The starting design is a 70-residue minibinder whose two helices lie across a largely helical face of its target, a TIGR04076 family protein from a Candidatus Bathyarchaeota archaeon.

Target sequence: MPEALSAYSSMQRIFYSKAVKEQRLKEFEGMVDLKSCKLVGKVVKVQGECVAGHYVGEEFDFTLFSEDRDKIHRTPQVCGFLYNVLFPYVVTLQFGGSFPWEKDKNKFTAGCPDNYKVIVEIRRVEE

Starting design: QSEREMIEEMIEHRERALELLRAFMEFLNDLLEVAKSEKIREIIEFLISETERIIEEFERQIEILREALQ

Folding the sequences together gives this model.
Amino acid sequence: MPEALSAYSSMQRIFYSKAVKEQRLKEFEGMVDLKSCKLVGKVVKVQGECVAGHYVGEEFDFTLFSEDRDKIHRTPQVCGFLYNVLFPYVVTLQFGGSFPWEKDKNKFTAGCPDNYKVIVEIRRVEE
Amino acid sequence: QSEREMIEEMIEHRERALELLRAFMEFLNDLLEVAKSEKIREIIEFLISETERIIEEFERQIEILREALQ
Repeated sequence: MPEALSAYSSMQRIFYSKAVKEQRLKEFEGMVDLKSCKLVGKVVKVQGECVAGHYVGEEFDFTLFSEDRDKIHRTPQVCGFLYNVLFPYVVTLQFGGSFPWEKDKNKFTAGCPDNYKVIVEIRRVEE
Repeated sequence: QSEREMIEEMIEHRERALELLRAFMEFLNDLLEVAKSEKIREIIEFLISETERIIEEFERQIEILREALQ
């Protein structure tokens, strides 16, 4: 979590010139063009009462983009609070990014904003 | 851990998420400023719209949680 905040803060410090913005756009476009990957979320821990009813082993399709779609799709089966916390990380993972604190560069693990009652692992998988 | 401490942590979690989301908004707006491809602009605009919605929801949730502390 803190490392992802640092990554976005670092990007913020770079973005004040037009040339830097154009370079970041090229990187973003490259990620969009290269990745048509599937994202699968899995509940790995439940510690406390989850009002949304999530349970260990539950899986979700977190894929936001594919080459044949003209819109980003939400994951309707997941708690909205959890989805909202995950969104920028899901975007990062969808577009080929990774997180320096994760040994496996294809995954991300996070907890819901209600005292980490639900812990999920989101993984990039090959189509 | 007391109920007050749990609520404070829920607020702090959301406040840290807001810091990230606001930085992400700045990044997305910077990209949109220079993006020309219709496909790329449409993706960025969707991400902006979703991020704005999420920011508004967290702000509302923090307000509710702060009221619960009173």

Every structure and every change in binding described here is computed, and none has been confirmed by measurement.

The binder's first helix begins against the target's P113 to Y116 loop, sets L20, L21 and F24 on a hydrophobic patch around target P88 and V91, and ends near target K21 and L25. The second helix runs back, placing L47 against target F28, F87 and V91, and E50 and R53 beside target R74. Each candidate is made from the working design, the best one so far, and compared with it.

According to the structural model, the first substitution, M6→E, leaves binding essentially unaffected. Both residues rest on target N115 and make a backbone hydrogen bond to it, an interaction that needs no particular side chain.

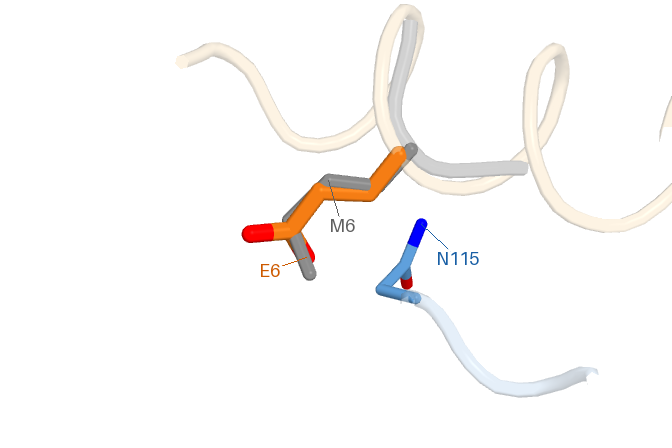
M6→E beside target N115, with the old side chain in gray, the new one in orange and the target residue in blue. Dashes in these pictures mark polar contacts in a single prediction; the text counts only contacts that most of the models share.

Against the target, the K39→Y form is predicted to perform on a par with the working design. Lysine only grazes target V32 and D33, and tyrosine only grazes V32, so the ring finds little surface to cover.

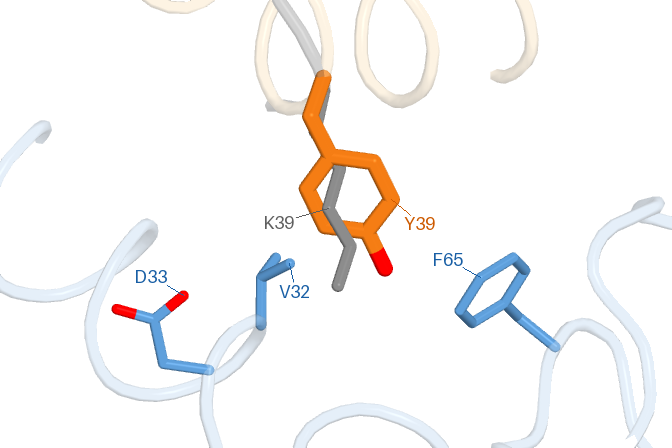
K39→Y with target V32, D33 and F65.

For E42→W, the predicted outcome is no real change in affinity. The glutamate has no lasting partner, while tryptophan leans on target F65, and binder E26 and F27 pick up target R13 and Y8. More contact does not automatically make a better design.

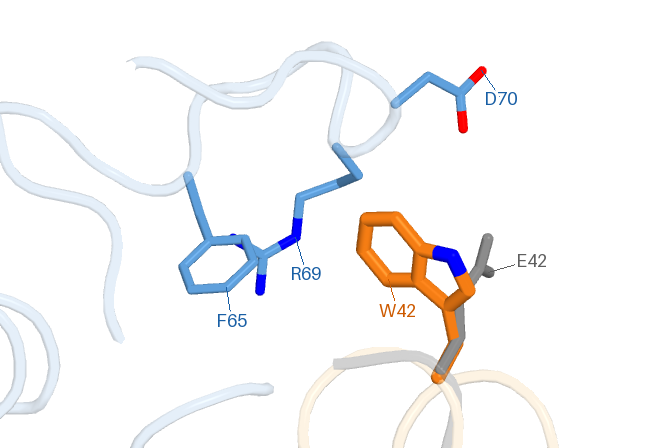
E42→W with target F65, R69 and D70.

All told, the H13→M/L47→F variant is expected to bind about as well as the working design. Methionine keeps the histidine's contacts with target P113 and Y116 and adds N115. Phenylalanine keeps the leucine's partners and also reaches target L64, F65, I72 and F95. Binder M6 and M10 let go of target N115, however, so gains and losses may cancel.

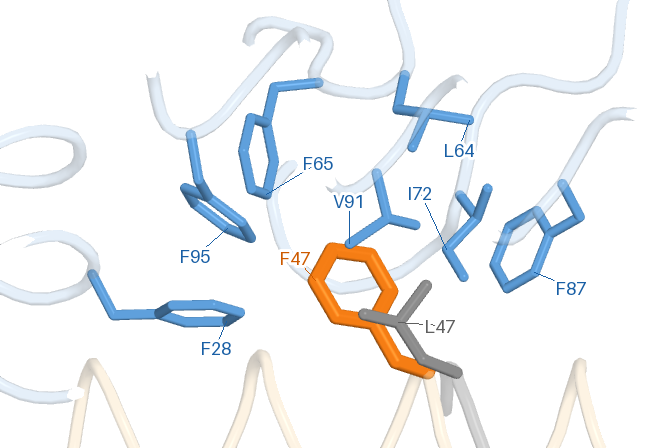
L47→F among target F28, L64, F65, I72, F87, V91 and F95.

The model has E9→K/R53→W decreasing binding sharply. Originally, binder E9 hydrogen bonds to target N115, and binder R53 lies against target R74 despite their like charges. The variant cannot be placed reliably on the target, so there are no new contacts to show which substitution is responsible.

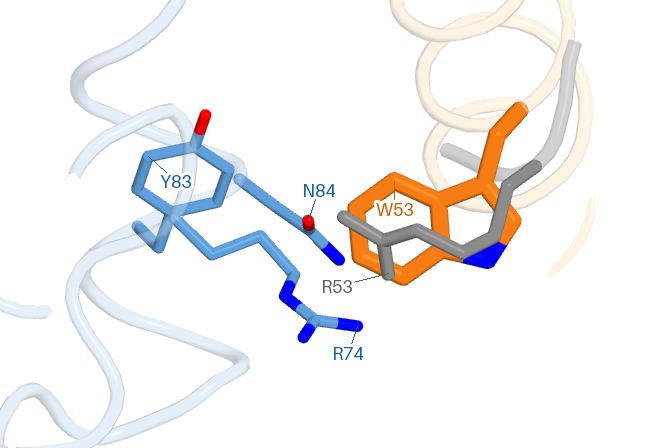
R53→W with target R74, Y83 and N84.

The E33→D form is computed to perform much like the working design. Aspartate is shorter than glutamate but carries the same charge, and the salt bridge to target K21 survives.

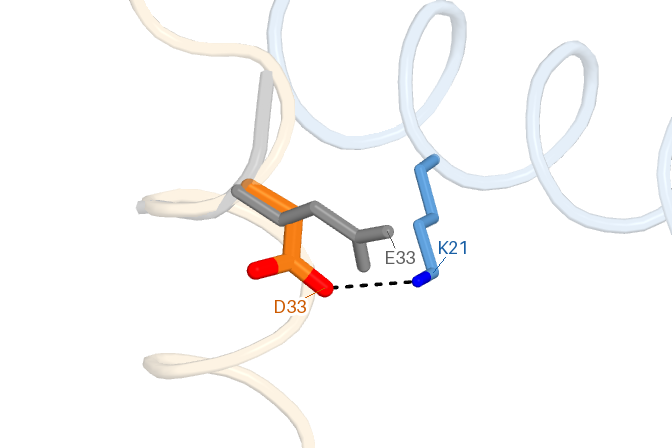
E33→D beside target K21.

For L20→A, the prediction is a loss of affinity. Leucine nestles among target Y8, P88 and Y89, whereas alanine touches only target L5, and the hydrogen bond from binder E57 to target N84 also disappears. A methyl group is probably too small to cover this cluster of rings.

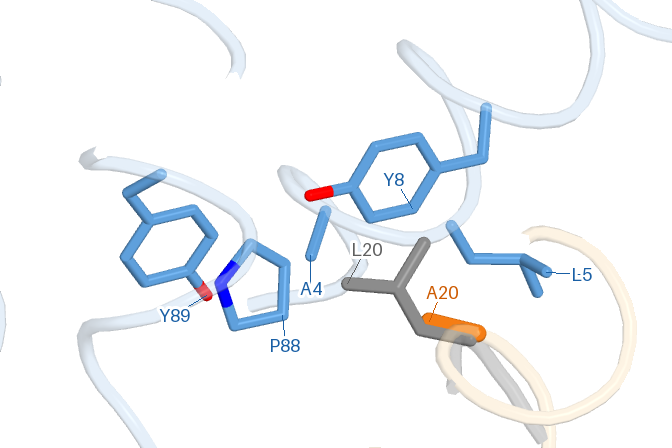
L20→A with target L5, Y8, P88 and Y89.

Overall, the L20→W variant binds far more weakly in the model. Tryptophan keeps target Y8 and P88 but trades Y89 for V91. Although the second helix gains contacts, binder M6, E9 and M10 all lose interactions with target N115. The bulky ring may nudge the first helix out of place, and together with alanine it suggests a site suited to a medium-sized side chain.

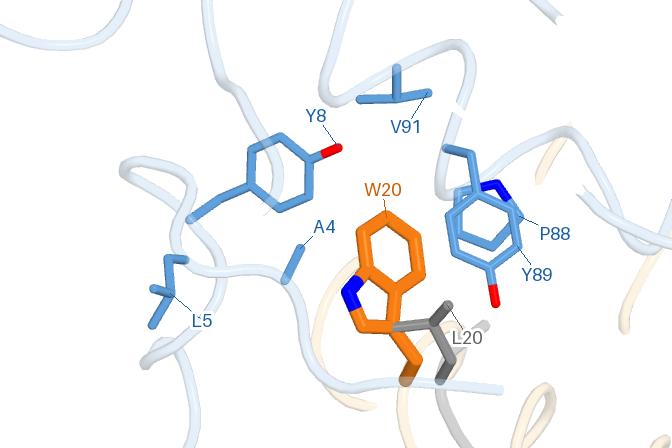
L20→W with target Y8, P88, Y89 and V91.

According to the model, E50→D/R53→K greatly decreases binding. Aspartate keeps the salt bridge to target R74 but loses the glutamate's contact with target F87, and lysine, unlike the arginine beside R74, finds no stable partner. The binder shifts, gaining target R13 and Y16 while its M6 and E9 release target N115. Shorter reach is a plausible cause, though the two substitutions cannot be separated.

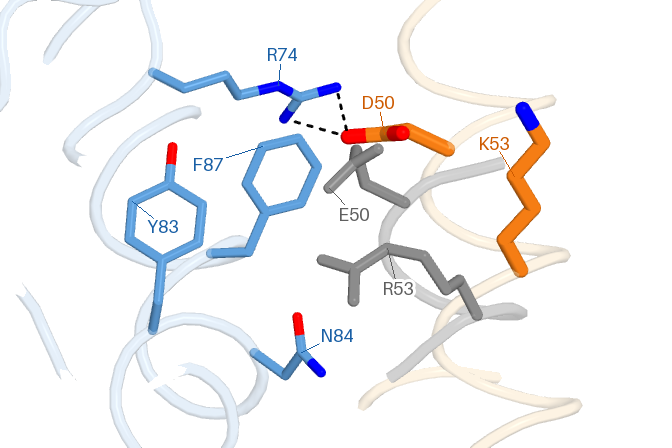
E50→D/R53→K with target R74, Y83, N84 and F87.

Against the target, the L21→N/F58→L form is predicted to perform better than the working design. Asparagine sits on target P88 just as leucine does. Binder position 58 gives up its contacts with target N84 and V85, and binder A17 now meets V85. Smaller side chains may let the first helix settle closer, but neither substitution can be credited alone. Both are carried forward into the working design.

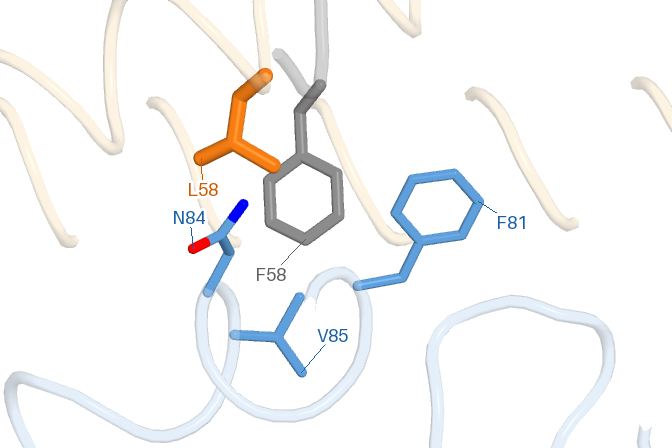
F58→L with target F81, N84 and V85.

For K39→M/L47→K, the predicted outcome is a large loss of affinity. In the working design, binder K39 has no consistent contact, while L47 presses against target F87 and V91. The variant finds no dependable binding position. Burying a charge in that hydrophobic patch is the likely problem, although it is not tested alone.

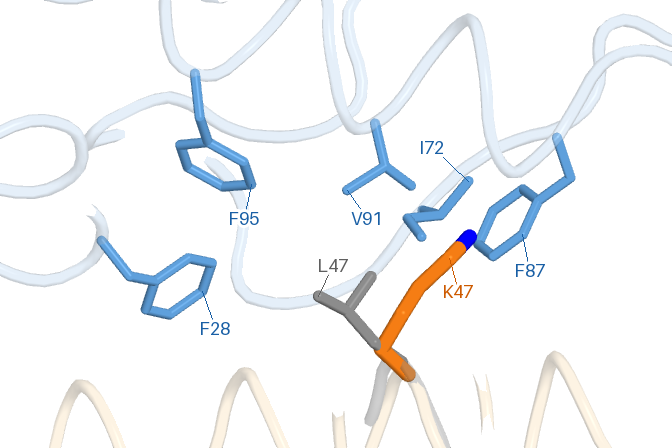
L47→K, laid onto the earlier design's pose, with target F28, I72, F87, V91 and F95.

Taken together, E9→M/I43→P is expected to make binding much weaker. Methionine replaces the binder's glutamate that hydrogen bonds to target N115, and proline replaces an isoleucine resting on target V32 and F65. Proline also tends to break helices. Either change could hurt, and the variant's placement is too uncertain to say more.

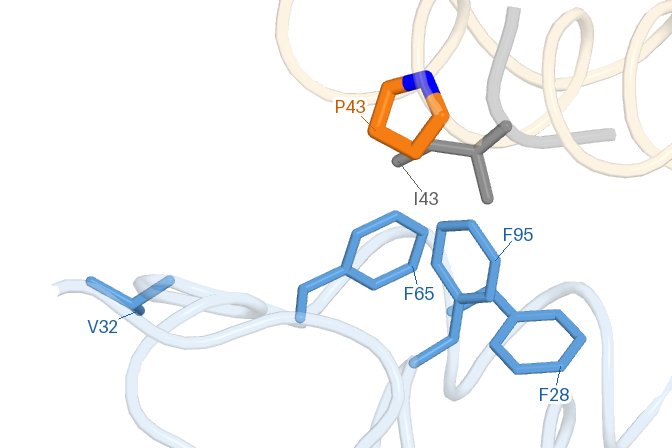
I43→P with target F28, V32, F65 and F95.

In the structural model, E19→D/I40→R leaves binding about where it was. Binder position 19, previously unengaged, forms a salt bridge with target R13. Arginine exchanges the isoleucine's packing against target F28, E29 and V32 for a hydrogen bond to the F28 backbone and a salt bridge with target E67. The polar gains may only repay the lost packing, and the pair is not kept.

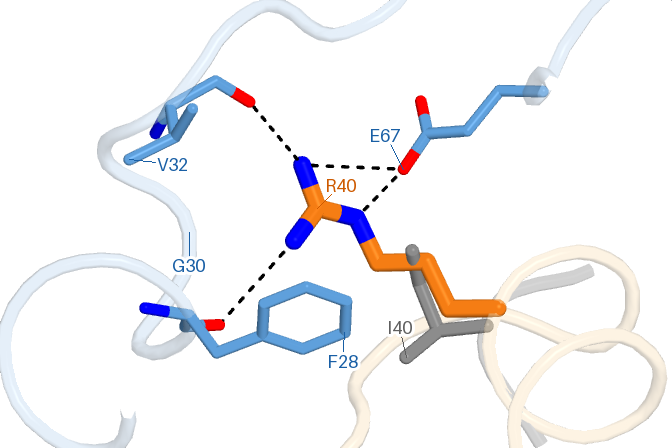
I40→R, with the old binder laid onto the new pose, near target F28, V32 and E67.

The F27→Y/L47→K form is computed to perform far worse than the working design. Binder F27 normally touches target F15, but this variant has no trustworthy pose in which to judge the tyrosine. Both candidates containing L47→K fare alike with different companions, which strengthens the suspicion against the lysine.

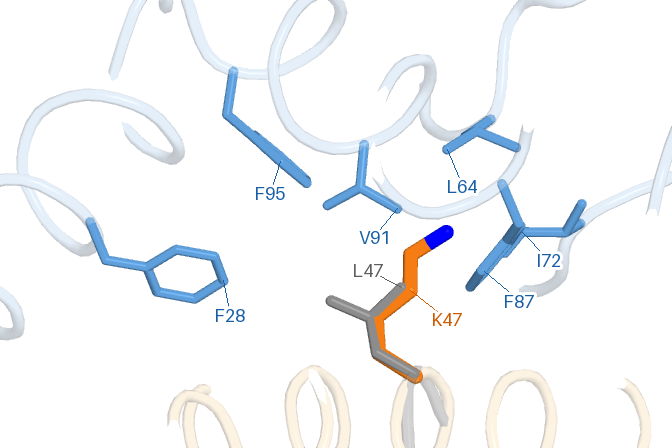
L47→K, laid onto the earlier design's pose, with target F28, L64, I72, F87, V91 and F95.

For F46→Q, the prediction is a gain of affinity. Phenylalanine simply lies against target I72. Glutamine touches both K71 and I72 and hydrogen bonds to the backbone of target D70 and I72. Loops often leave backbone groups free to pair with an amide, which may explain the benefit. Binder K39 also engages this loop at target E67 and R69, while some contacts at the end of the first helix fall away. F46→Q joins the working design.

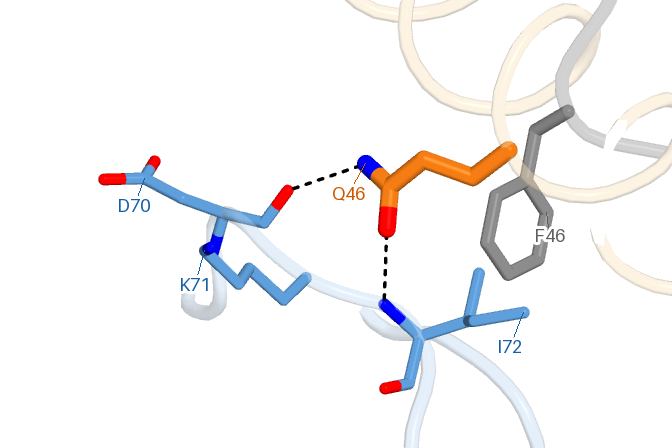
F46→Q with target D70, K71 and I72.

All told, the M10→I/L31→V variant is predicted to bind much more weakly. Methionine lies firmly on target D114 and N115, whereas isoleucine only skims that loop. Valine keeps the leucine's contact with target F28 and adds L25. Elsewhere, binder M6 loses its hydrogen bond to target N115 and binder K39 leaves target E67, although binder E50 regains its salt bridge with target R74. The looser hold around N115 may matter most, but neither substitution is tested alone.

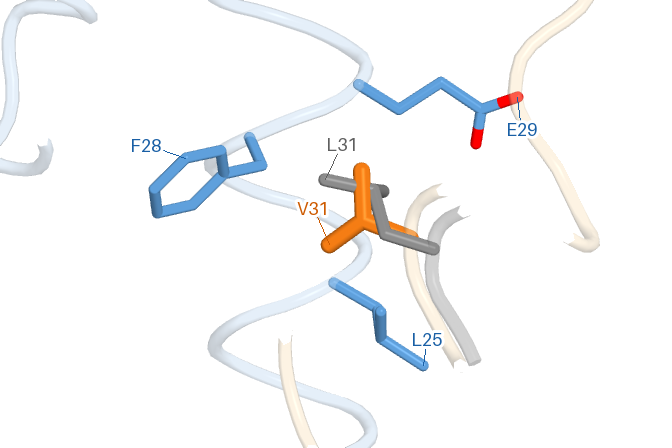
L31→V with target L25, F28 and E29.

The best design overall is L21→N/F46→Q/F58→L, which is predicted to bind far better than the starting design and has a confidently modelled interface.

Final design: QSEREMIEEMIEHRERALELNRAFMEFLNDLLEVAKSEKIREIIEQLISETERIIEELERQIEILREALQ

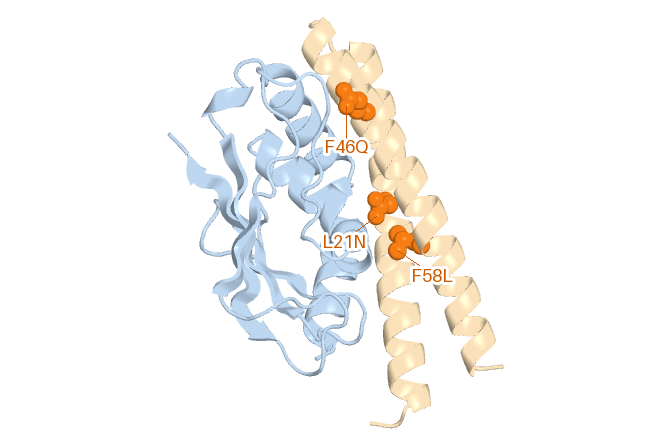
The final complex, with the target in pale blue, the binder in pale orange and the side chains changed by L21→N/F46→Q/F58→L as orange spheres.

Against this target, the predictions favor a hydrophobic center with hydrogen bonds to the loops on either side. Binder L20, F24, L47 and I54 cover the target helix around F87, P88 and V91. Position 20 does better with leucine than with alanine or tryptophan, and position 47 appears to need a hydrophobic residue, with phenylalanine tolerated in the one pairing tried. Glutamine at binder position 46 suits the backbone of target D70 and I72, and binder N21 and L58 are favored as a pair. At the target's P113 to Y116 loop, binder E9, M10, H13, R14 and the backbone of residue 6 supply the grip, and several large predicted losses coincide with its loosening.

The predictions argue against a charge at binder position 47 and, more tentatively, against proline within the second helix, shortening positions 50 and 53 together, and the pairs E9→K/R53→W and M10→I/L31→V. Extra aromatic rings or salt bridges at the rim, at binder positions 19, 39, 40 and 42, bring no clear predicted benefit.